This site asks a binder to cover nonpolar surface and accommodate charge at the same time. The target, a DUF4283 domain-containing protein from Alphaproteobacteria, presents prolines and aliphatic side chains on loops and a helix, close to arginines that are costly to shield from water without polar partners. The binder is a nanobody, numbered sequentially along its chain. All structures and outcomes here are computed, and no affinity measurement backs them.

Target sequence: MAYYPPDLPSLPNIPIETAQENRSDPIKIVDFSGEHEQRISYAGPRRRRWTLKTPWIRAGVVGLFPPFWEGRQGQMLPFKFIWRQTEFFVRFDGEFDIFWRGPDLGQISFFVKEMHPSEIIT

Starting nanobody: QVQLVESGGGLVQSGDSLRLSCTASGRISDIYEIGWYRQAPGKRRELVADIFDNGFTYYADSVKGRFTISRDNTKDTVYLQMNSLKPEDTAVYYCNALKYGEPDDYWGKGTQVTVSS

Structure prediction before any mutation:
């Protein structure tokens, strides 16, 4: 299914305290019987993946995140993600965690991964 | 090591406007968030509005469209513009700050807002 970017919702612009950016080649390592292994490139572009954590934020602000995640049906539906003043089209790529400090403060950890370019209507 | 001083509270009538100020002083360099809470008698304290150092703002549903949070970095001051005030907005309003690297927050002593019908 392809998506038209103006129709995509944006992740609430909650600050990010730490980020890990990964890129993976679409490569499978095949281990042949004996002493050989072979690397096979699967078709498809490299896609960026982020591991993200917010600073401590107020429970009301934390409360913006679960409804957004539910509205994306977890990892199913794409959305817009702004990173370092650049807009990316992504999906959640895993579950999220909320770490609470008392009733008032929370910290959200989550993952996003770029959409495949073929999914995007230009 | 962070002091927050609220001002601008008072007695007003329904429909009036007020602007609250929260001025931060002390070791303020790592503050990333300042927010406004309110507590009415017999009720739990609630977050009203919040502003982050990246400009993101948050409003409780009960005040959206009526209240606006903003800041003046040259004065280390955050403002809460409260329009179309209702008797339900009557509360003590507190500002509160968060710093990077510290889980505990900093509170002001509060300013009373009273809205008569």
């Amino acid at each position: 299914m392809a998506y038209y970017p103006p129709d995509l919702p944006s992740l609430p612009n909650i600050p990010i305290e730490t980020a890990q950016e990964n890129r993976s080649d679409p490569i499978k390592i095949v281990d042949f019987s004996g002493e050989h292994e072979q690397r096979i490139s699967y078709a498809g572009p490299r896609r960026r993946r982020w591991t993200l954590k917010t600073p401590w934020i107020r429970a009301g602000v934390v409360g913006l995140f679960p409804p957004f995640w539910e509205g994306r049906q977890g990892q199913m539906l794409p959305f817009k993600f702004i990173w370092r003043q650049t807009e990316f089209f992504v999906r959640f790529d895993g579950e999220f965690d909320i770490f609470w400090r008392g009733p008032d403060l929370g910290q959200i950890s989550f993952f996003v991964k770029e959409m495949h370019p073929s999914e995007i209507i230009t | 090591q962070v002091q927050l001083v609220e001002s601008g509270g008072g007695l007003v009538q329904s429909g009036d406007s007020l602007r609250l100020s929260c001025t931060a002083s002390g070791r303020i360099s790592d503050i990333y968030e300042i927010g406004w809470y309110r507590q009415a008698p017999g009720k739990r304290r609630e977050l009203v509005a919040d502003i982050f150092d990246n400009g993101f703002t948050y409003y409780a549903d009960s005040v959206k469209g009526r209240f606006t949070i903003s800041r003046d970095n040259t004065k280390d001051t955050v403002y809460l513009q409260m329009n179309s005030l209702k008797p339900e907005d009557t509360a003590v309003y507190y500002c509160n700050a968060l710093k990077y690297g510290e889980p505990d927050d900093y509170w002001g002593k509060g300013t009373q807002v009273t809205v008569s019908s």

In the starting model, the binder's CDR2 residues F52, F56 and Y58 cover the target's N13–P15 loop, I57 and the helical residues G60, V61 and L64. The binder's Y32 and Y100 lie against target P55. Target R58 forms salt bridges with binder E33 and D105 and hydrogen bonds with Y37 and N96. Every change below is in the nanobody, and each mutant is built on, and compared with, the best design so far.

The first mutant is Y100W/D105E, in CDR3, where Y100 rests on target P55 and D105 pairs with target R58. It is favored by the calculation and becomes the best design so far, so both changes are carried forward. W100 keeps P55 and also reaches target E17, while E105 preserves the salt bridge; binder Y32 loses its packing against target W56. The broader indole or the longer acidic side chain may account for the gain, but the two are not separated.

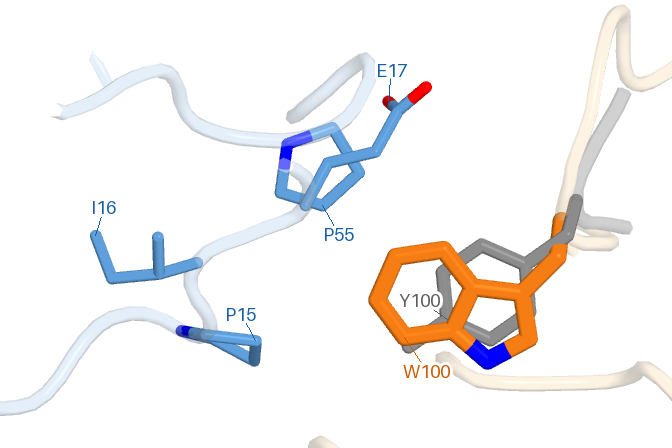
Y100W beside target P15, I16, E17 and P55, with the old side chain gray, the new one orange and target residues blue. Here and below, any dashes link polar atoms that lie close in one sampled model; the text goes by what most predictions agree on, which may be fewer bonds.

G101L/E102M replaces two CDR3 residues that have no persistent contact with the target. The prediction is essentially unchanged, and the changes are not kept. Neither new side chain settles against the target, which suggests that added hydrophobic bulk achieves little without a surface to cover.

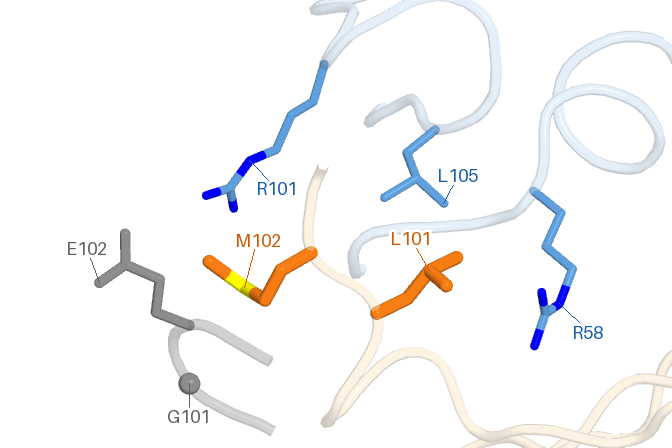
G101L/E102M near target R58, R101 and L105, with the earlier binder superimposed on the new pose.

F56L/Y58Q removes two CDR2 rings: F56 contacts target P12, N13, I14 and L64, and Y58 covers G60, V61 and L64. The mutant comes out far behind in the prediction, with no reliable binding geometry. Leucine offers less surface and glutamine brings a polar amide to a nonpolar helix face, so either could weaken this patch.

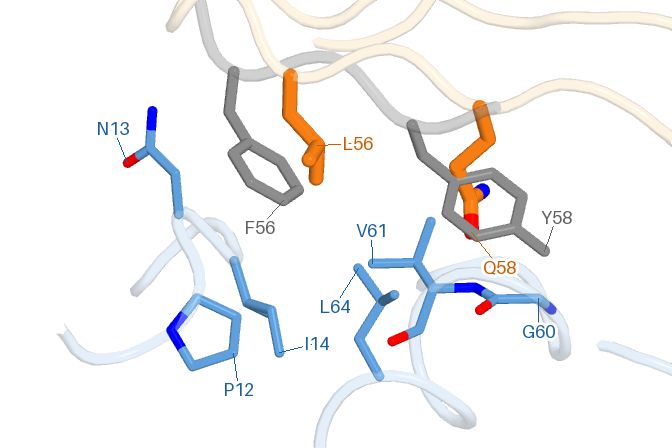
F56L/Y58Q with target P12, N13, I14, G60, V61 and L64.

In W100R/E105D, the tryptophan on target E17 and P55 becomes arginine, and the glutamate paired with target R58 reverts to aspartate. The calculation strongly disfavors this pair. Neither new residue holds a contact, and R58 instead gains packing from binder E33, a salt bridge from D50 and a backbone hydrogen bond from N96. Aspartate did reach R58 in the starting design, so R100 may be disturbing the loop rather than pairing with the nearby E17.

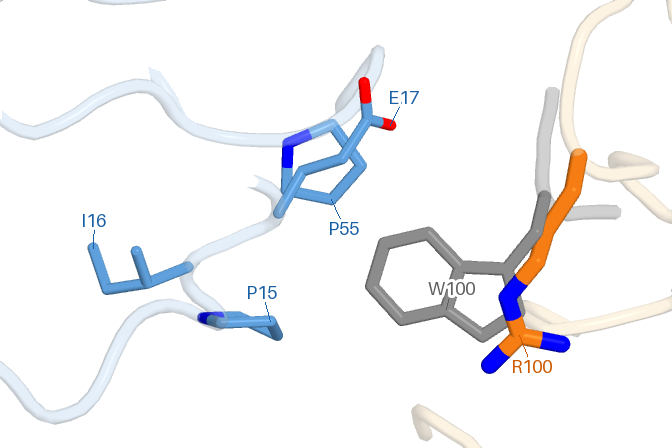
W100R with target P15, I16, E17 and P55.

Y58H/E102D alters the tyrosine on target G60, V61 and L64, along with a glutamate that makes no lasting contact. It falls far behind in the prediction and cannot be placed on the target with confidence. Histidine's smaller, more polar ring is plausibly a poor match for this helix face.

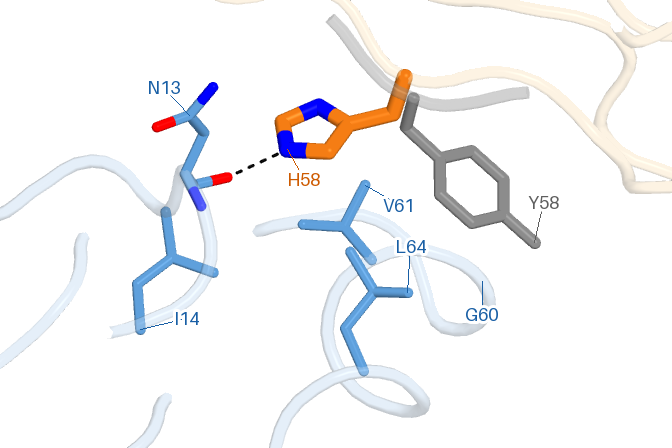
Y58H with target N13, I14, G60, V61 and L64.

Y32K/L98A changes the CDR1 tyrosine that touches target P55 and hydrogen-bonds to the W56 backbone, and the CDR3 leucine lying against target R58 and L105. The mutant is heavily disfavored by the calculation, and its pose is uncertain. Lysine lacks a flat face for the proline and alanine removes most of the leucine's surface; either loss could matter.

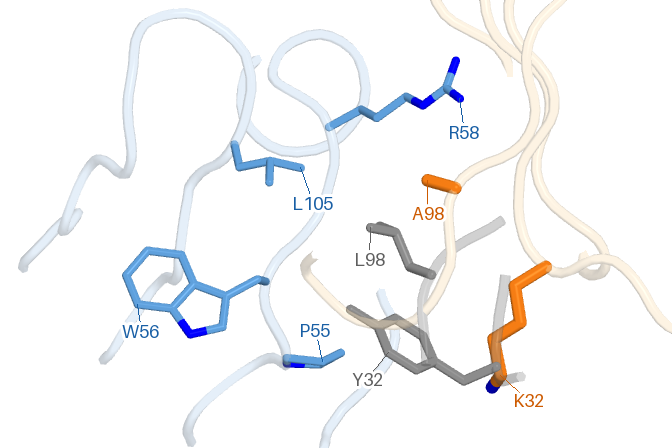
Y32K/L98A with target P55, W56, R58 and L105.

Y58F/E102D removes the hydroxyl from the ring on the target helix and again shortens the noncontacting E102. It comes out about level, and the best design so far stands. F58 covers the same G60, V61 and L64, suggesting that the ring matters more than its hydroxyl. Because E102D is tolerated here, histidine is the likely cause of the setback with Y58H/E102D.

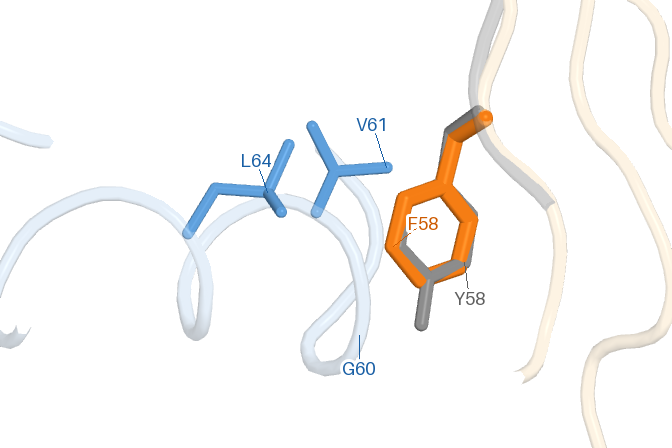
Y58F with target G60, V61 and L64.

Y58V/L98F shrinks the residue on the target helix and enlarges the one against target R58 and L105. The prediction puts it far behind, without a trustworthy pose. Valine may be too short to span the helix face, or phenylalanine may crowd the arginine.

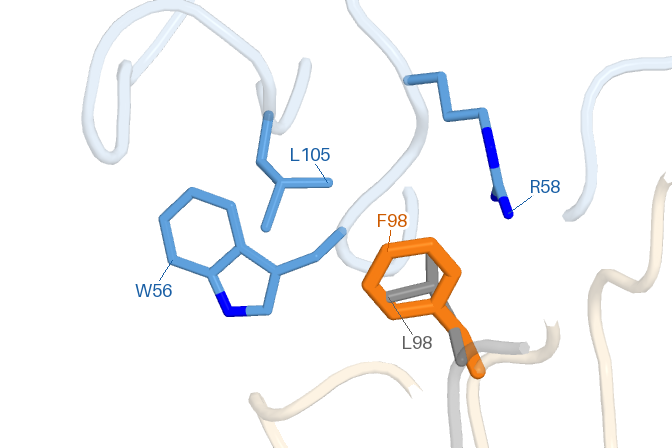
L98F with target W56, R58 and L105.

Y58Q/W100F replaces both the ring on target G60, V61 and L64 and the indole on E17 and P55. This mutant is strongly disfavored by the calculation and has no dependable docking arrangement. Q58 is the likelier cause, since it also appears in F56L/Y58Q and the starting design docks with a single ring at position 100.

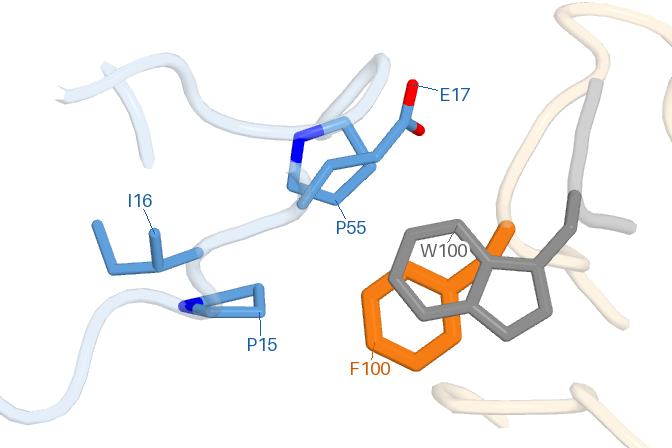
W100F with target P15, I16, E17 and P55.

F52L/E105D changes the CDR2 phenylalanine contacting target P15, I57 and V61, and shortens the acidic partner of target R58. It comes out far behind in the prediction, and the complex is poorly defined. F52 bridges three separate stretches of the target, which leucine may be too small to do, although the shorter acid could also contribute.

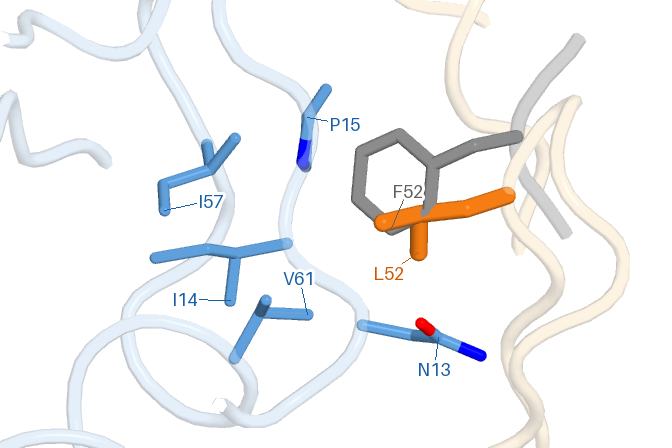
F52L with target N13, I14, P15, I57 and V61.

N54Y/Y58F replaces a CDR2 asparagine that hydrogen-bonds to the backbone of target N13, together with the tyrosine on the helix. The calculation disfavors it by a wide margin and finds no convincing pose. Since Y58F was tolerated earlier, N54Y is probably responsible: a bulky phenol is unlikely to reproduce the short amide's hydrogen bond and may distort the loop.

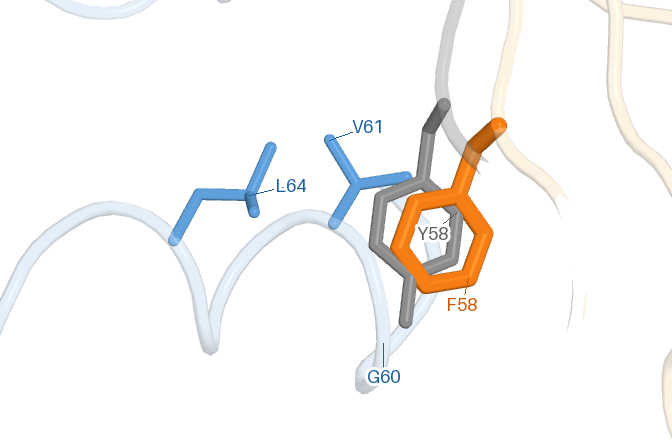
Y58F with target G60, V61 and L64.

In D53Y/Y58L, an aspartate that only grazes target P15 becomes aromatic, while the ring on G60, V61 and L64 becomes aliphatic. The mutant lands far behind in the prediction, its placement unresolved. Hydrophobicity alone may be insufficient at position 58, but a large residue at 53 could equally disrupt CDR2.

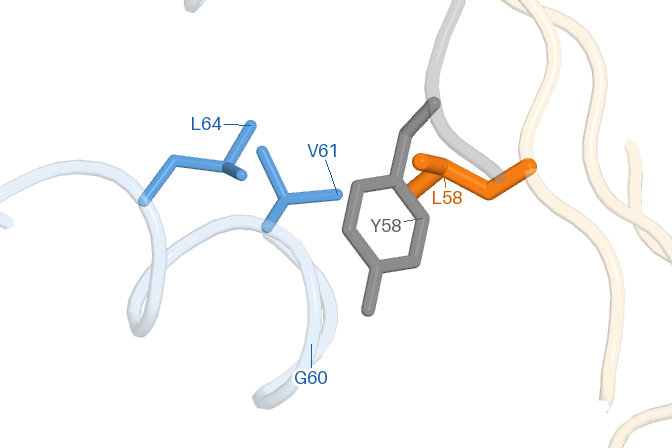
Y58L with target G60, V61 and L64.

Y32K/F56T changes the tyrosine at target P55 and W56 and the phenylalanine at P12, N13, I14 and L64. It is sharply disfavored by the calculation, with no credible bound model. Both replacements trade a ring for a polar side chain, probably reducing nonpolar coverage in two places.

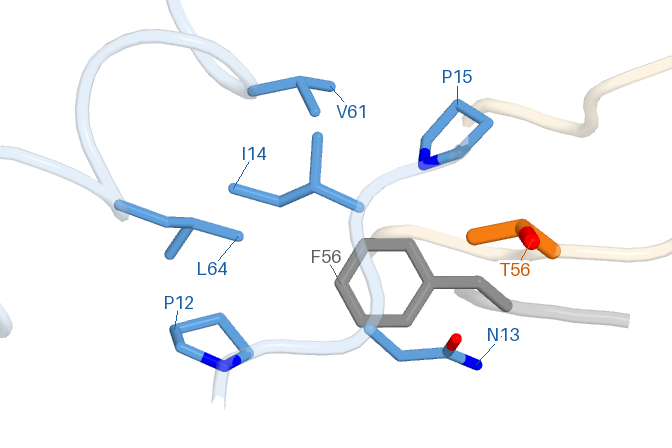
F56T with target P12, N13, I14, P15, V61 and L64.

F56Y/Y58W keeps aromatic residues at the two positions that share target L64 and cover the adjoining loop and helix. This pair comes out far behind in the prediction and yields no reliable pose. Aromatic character is evidently not enough; the added hydroxyl may be poorly accommodated, or the indole may be too large.

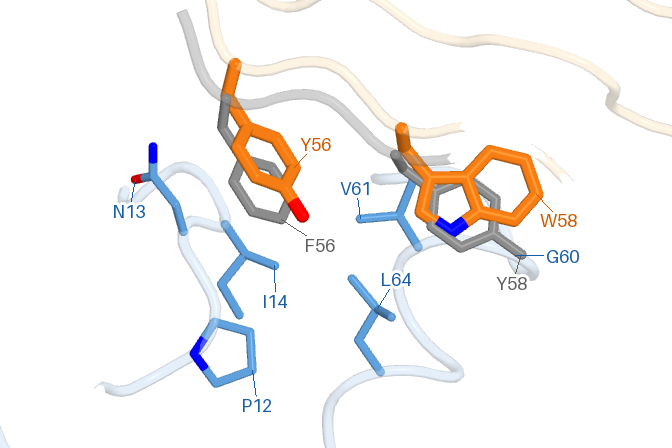
F56Y/Y58W with target P12, N13, I14, G60, V61 and L64.

D50W/A97Q enlarges a CDR2 aspartate that touches target V61 and a CDR3 alanine with no sustained target contact. The calculation strongly disfavors the mutant and leaves its orientation in doubt. Tryptophan could suit a valine chemically but may not fit here, and any effect of Q97 cannot be read from the contacts.

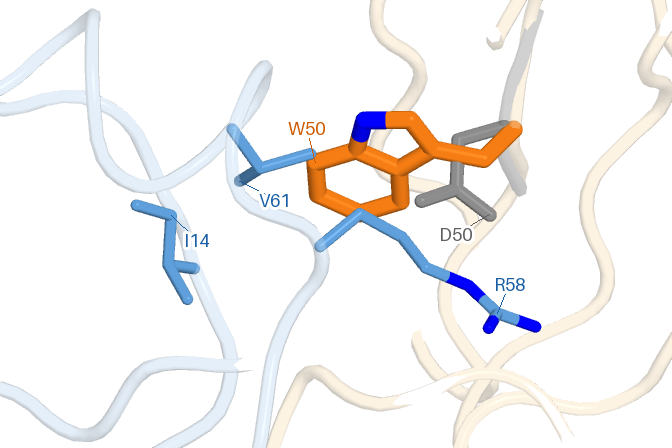
D50W with target I14, R58 and V61, the mutant superimposed on the earlier design's pose.

Y32R/D50P replaces the tyrosine at target P55 and W56 and the aspartate against V61. It trails far behind in the prediction, with no well-supported complex. Arginine adds positive charge near target R58, while proline removes an acid and restricts the backbone, and either could be damaging.

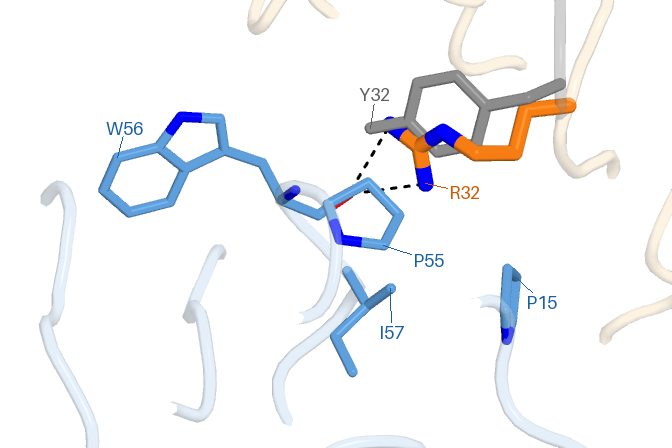
Y32R with target P15, P55, W56 and I57.

Y32F/F52L removes the hydroxyl from the tyrosine that hydrogen-bonds to target W56, and the ring that contacts P15, I57 and V61. The pair is heavily disfavored by the calculation and does not dock with confidence. A second large setback with L52 points toward a need for the phenylalanine, though loss of the hydroxyl at 32 may add to it.

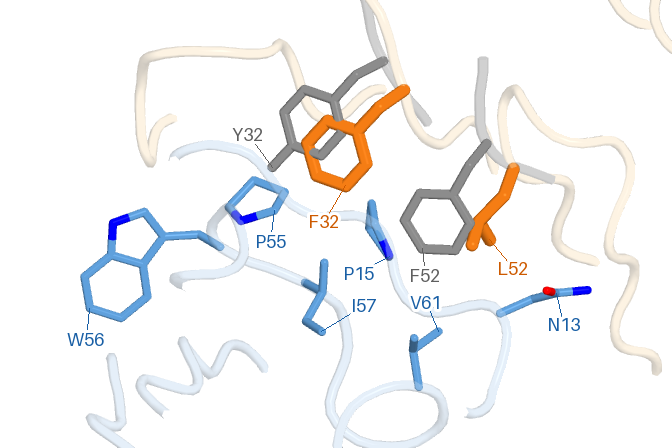
Y32F/F52L with target N13, P15, P55, W56, I57 and V61.

L98M/W100S changes the leucine against target R58 and L105 and the tryptophan on E17 and P55. The calculation finds little difference, and neither change is adopted. M98 retains both of leucine's partners, whereas S100 makes no stable contact. The indole therefore appears dispensable, at least alongside M98, so its loss alone is unlikely to explain the result for W100R/E105D.

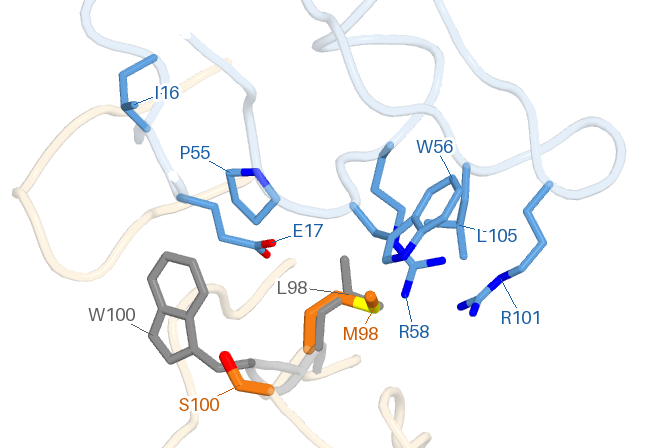
L98M/W100S with target I16, E17, P55, W56, R58, R101 and L105.

N96G/P103Y alters two CDR3 residues: N96 lies against target R58 and hydrogen-bonds to it, while P103 only brushes target W56 and R101. The mutant comes out far ahead in the prediction and becomes the best design so far. G96 makes only marginal contact with R58, but Y103 now packs against both W56 and R101. A tyrosine ring suits an indole and an arginine side chain, and glycine may give the loop room to adjust; the gain cannot be assigned to either alone.

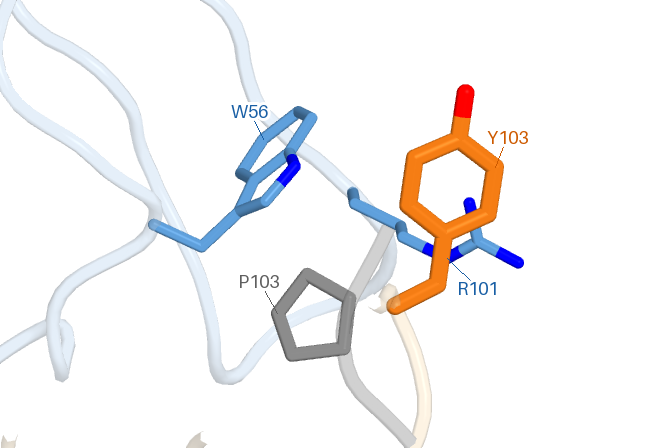
P103Y with target W56 and R101.

The best design overall carries N96G/Y100W/P103Y/D105E. It is strongly favored over the starting nanobody by the calculation, and its interface is predicted with confidence. In this model, binder Y32 again packs against target W56, and E105 touches target L105 as well as pairing with R58.

Final nanobody: QVQLVESGGGLVQSGDSLRLSCTASGRISDIYEIGWYRQAPGKRRELVADIFDNGFTYYADSVKGRFTISRDNTKDTVYLQMNSLKPEDTAVYYCGALKWGEYDEYWGKGTQVTVSS

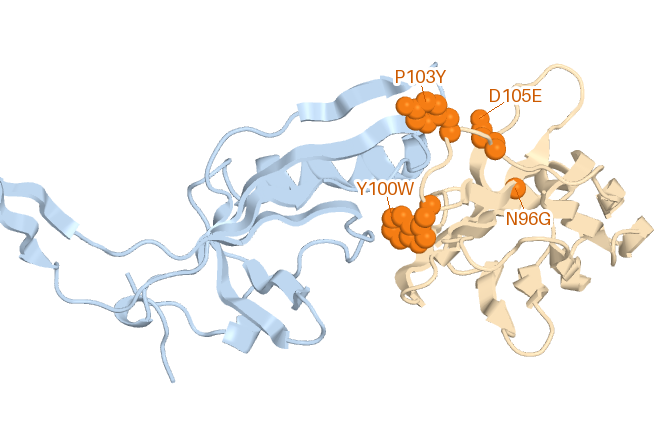
The final complex, with the target pale blue, the binder pale orange and side chains that differ from the start as orange spheres.

The predictions favor a binder that covers the target's P12–P15 loop, I57 and helix face with closely fitted rings: phenylalanine at binder positions 52 and 56, and tyrosine or phenylalanine at 58. They also favor retaining N54 and Y32, which hydrogen-bond to the target backbone at N13 and W56. Around target R58, the preferred arrangement has acidic side chains at binder positions 33 and 105, a hydrogen bond from Y37, and leucine or methionine at 98. Tyrosine at 103, paired with glycine at 96, extends the modelled interface over target W56 and R101. Binder positions 101 and 102 tolerate the changes tried, and 100 accepts serine alongside M98.

The calculations argue against smaller, more polar or larger replacements for the CDR2 rings, basic residues at 32 or 100, bulky aromatics at 50, 53 or 54, and proline at 50. Because every mutant carries two changes, these cautions apply most firmly to the combinations examined.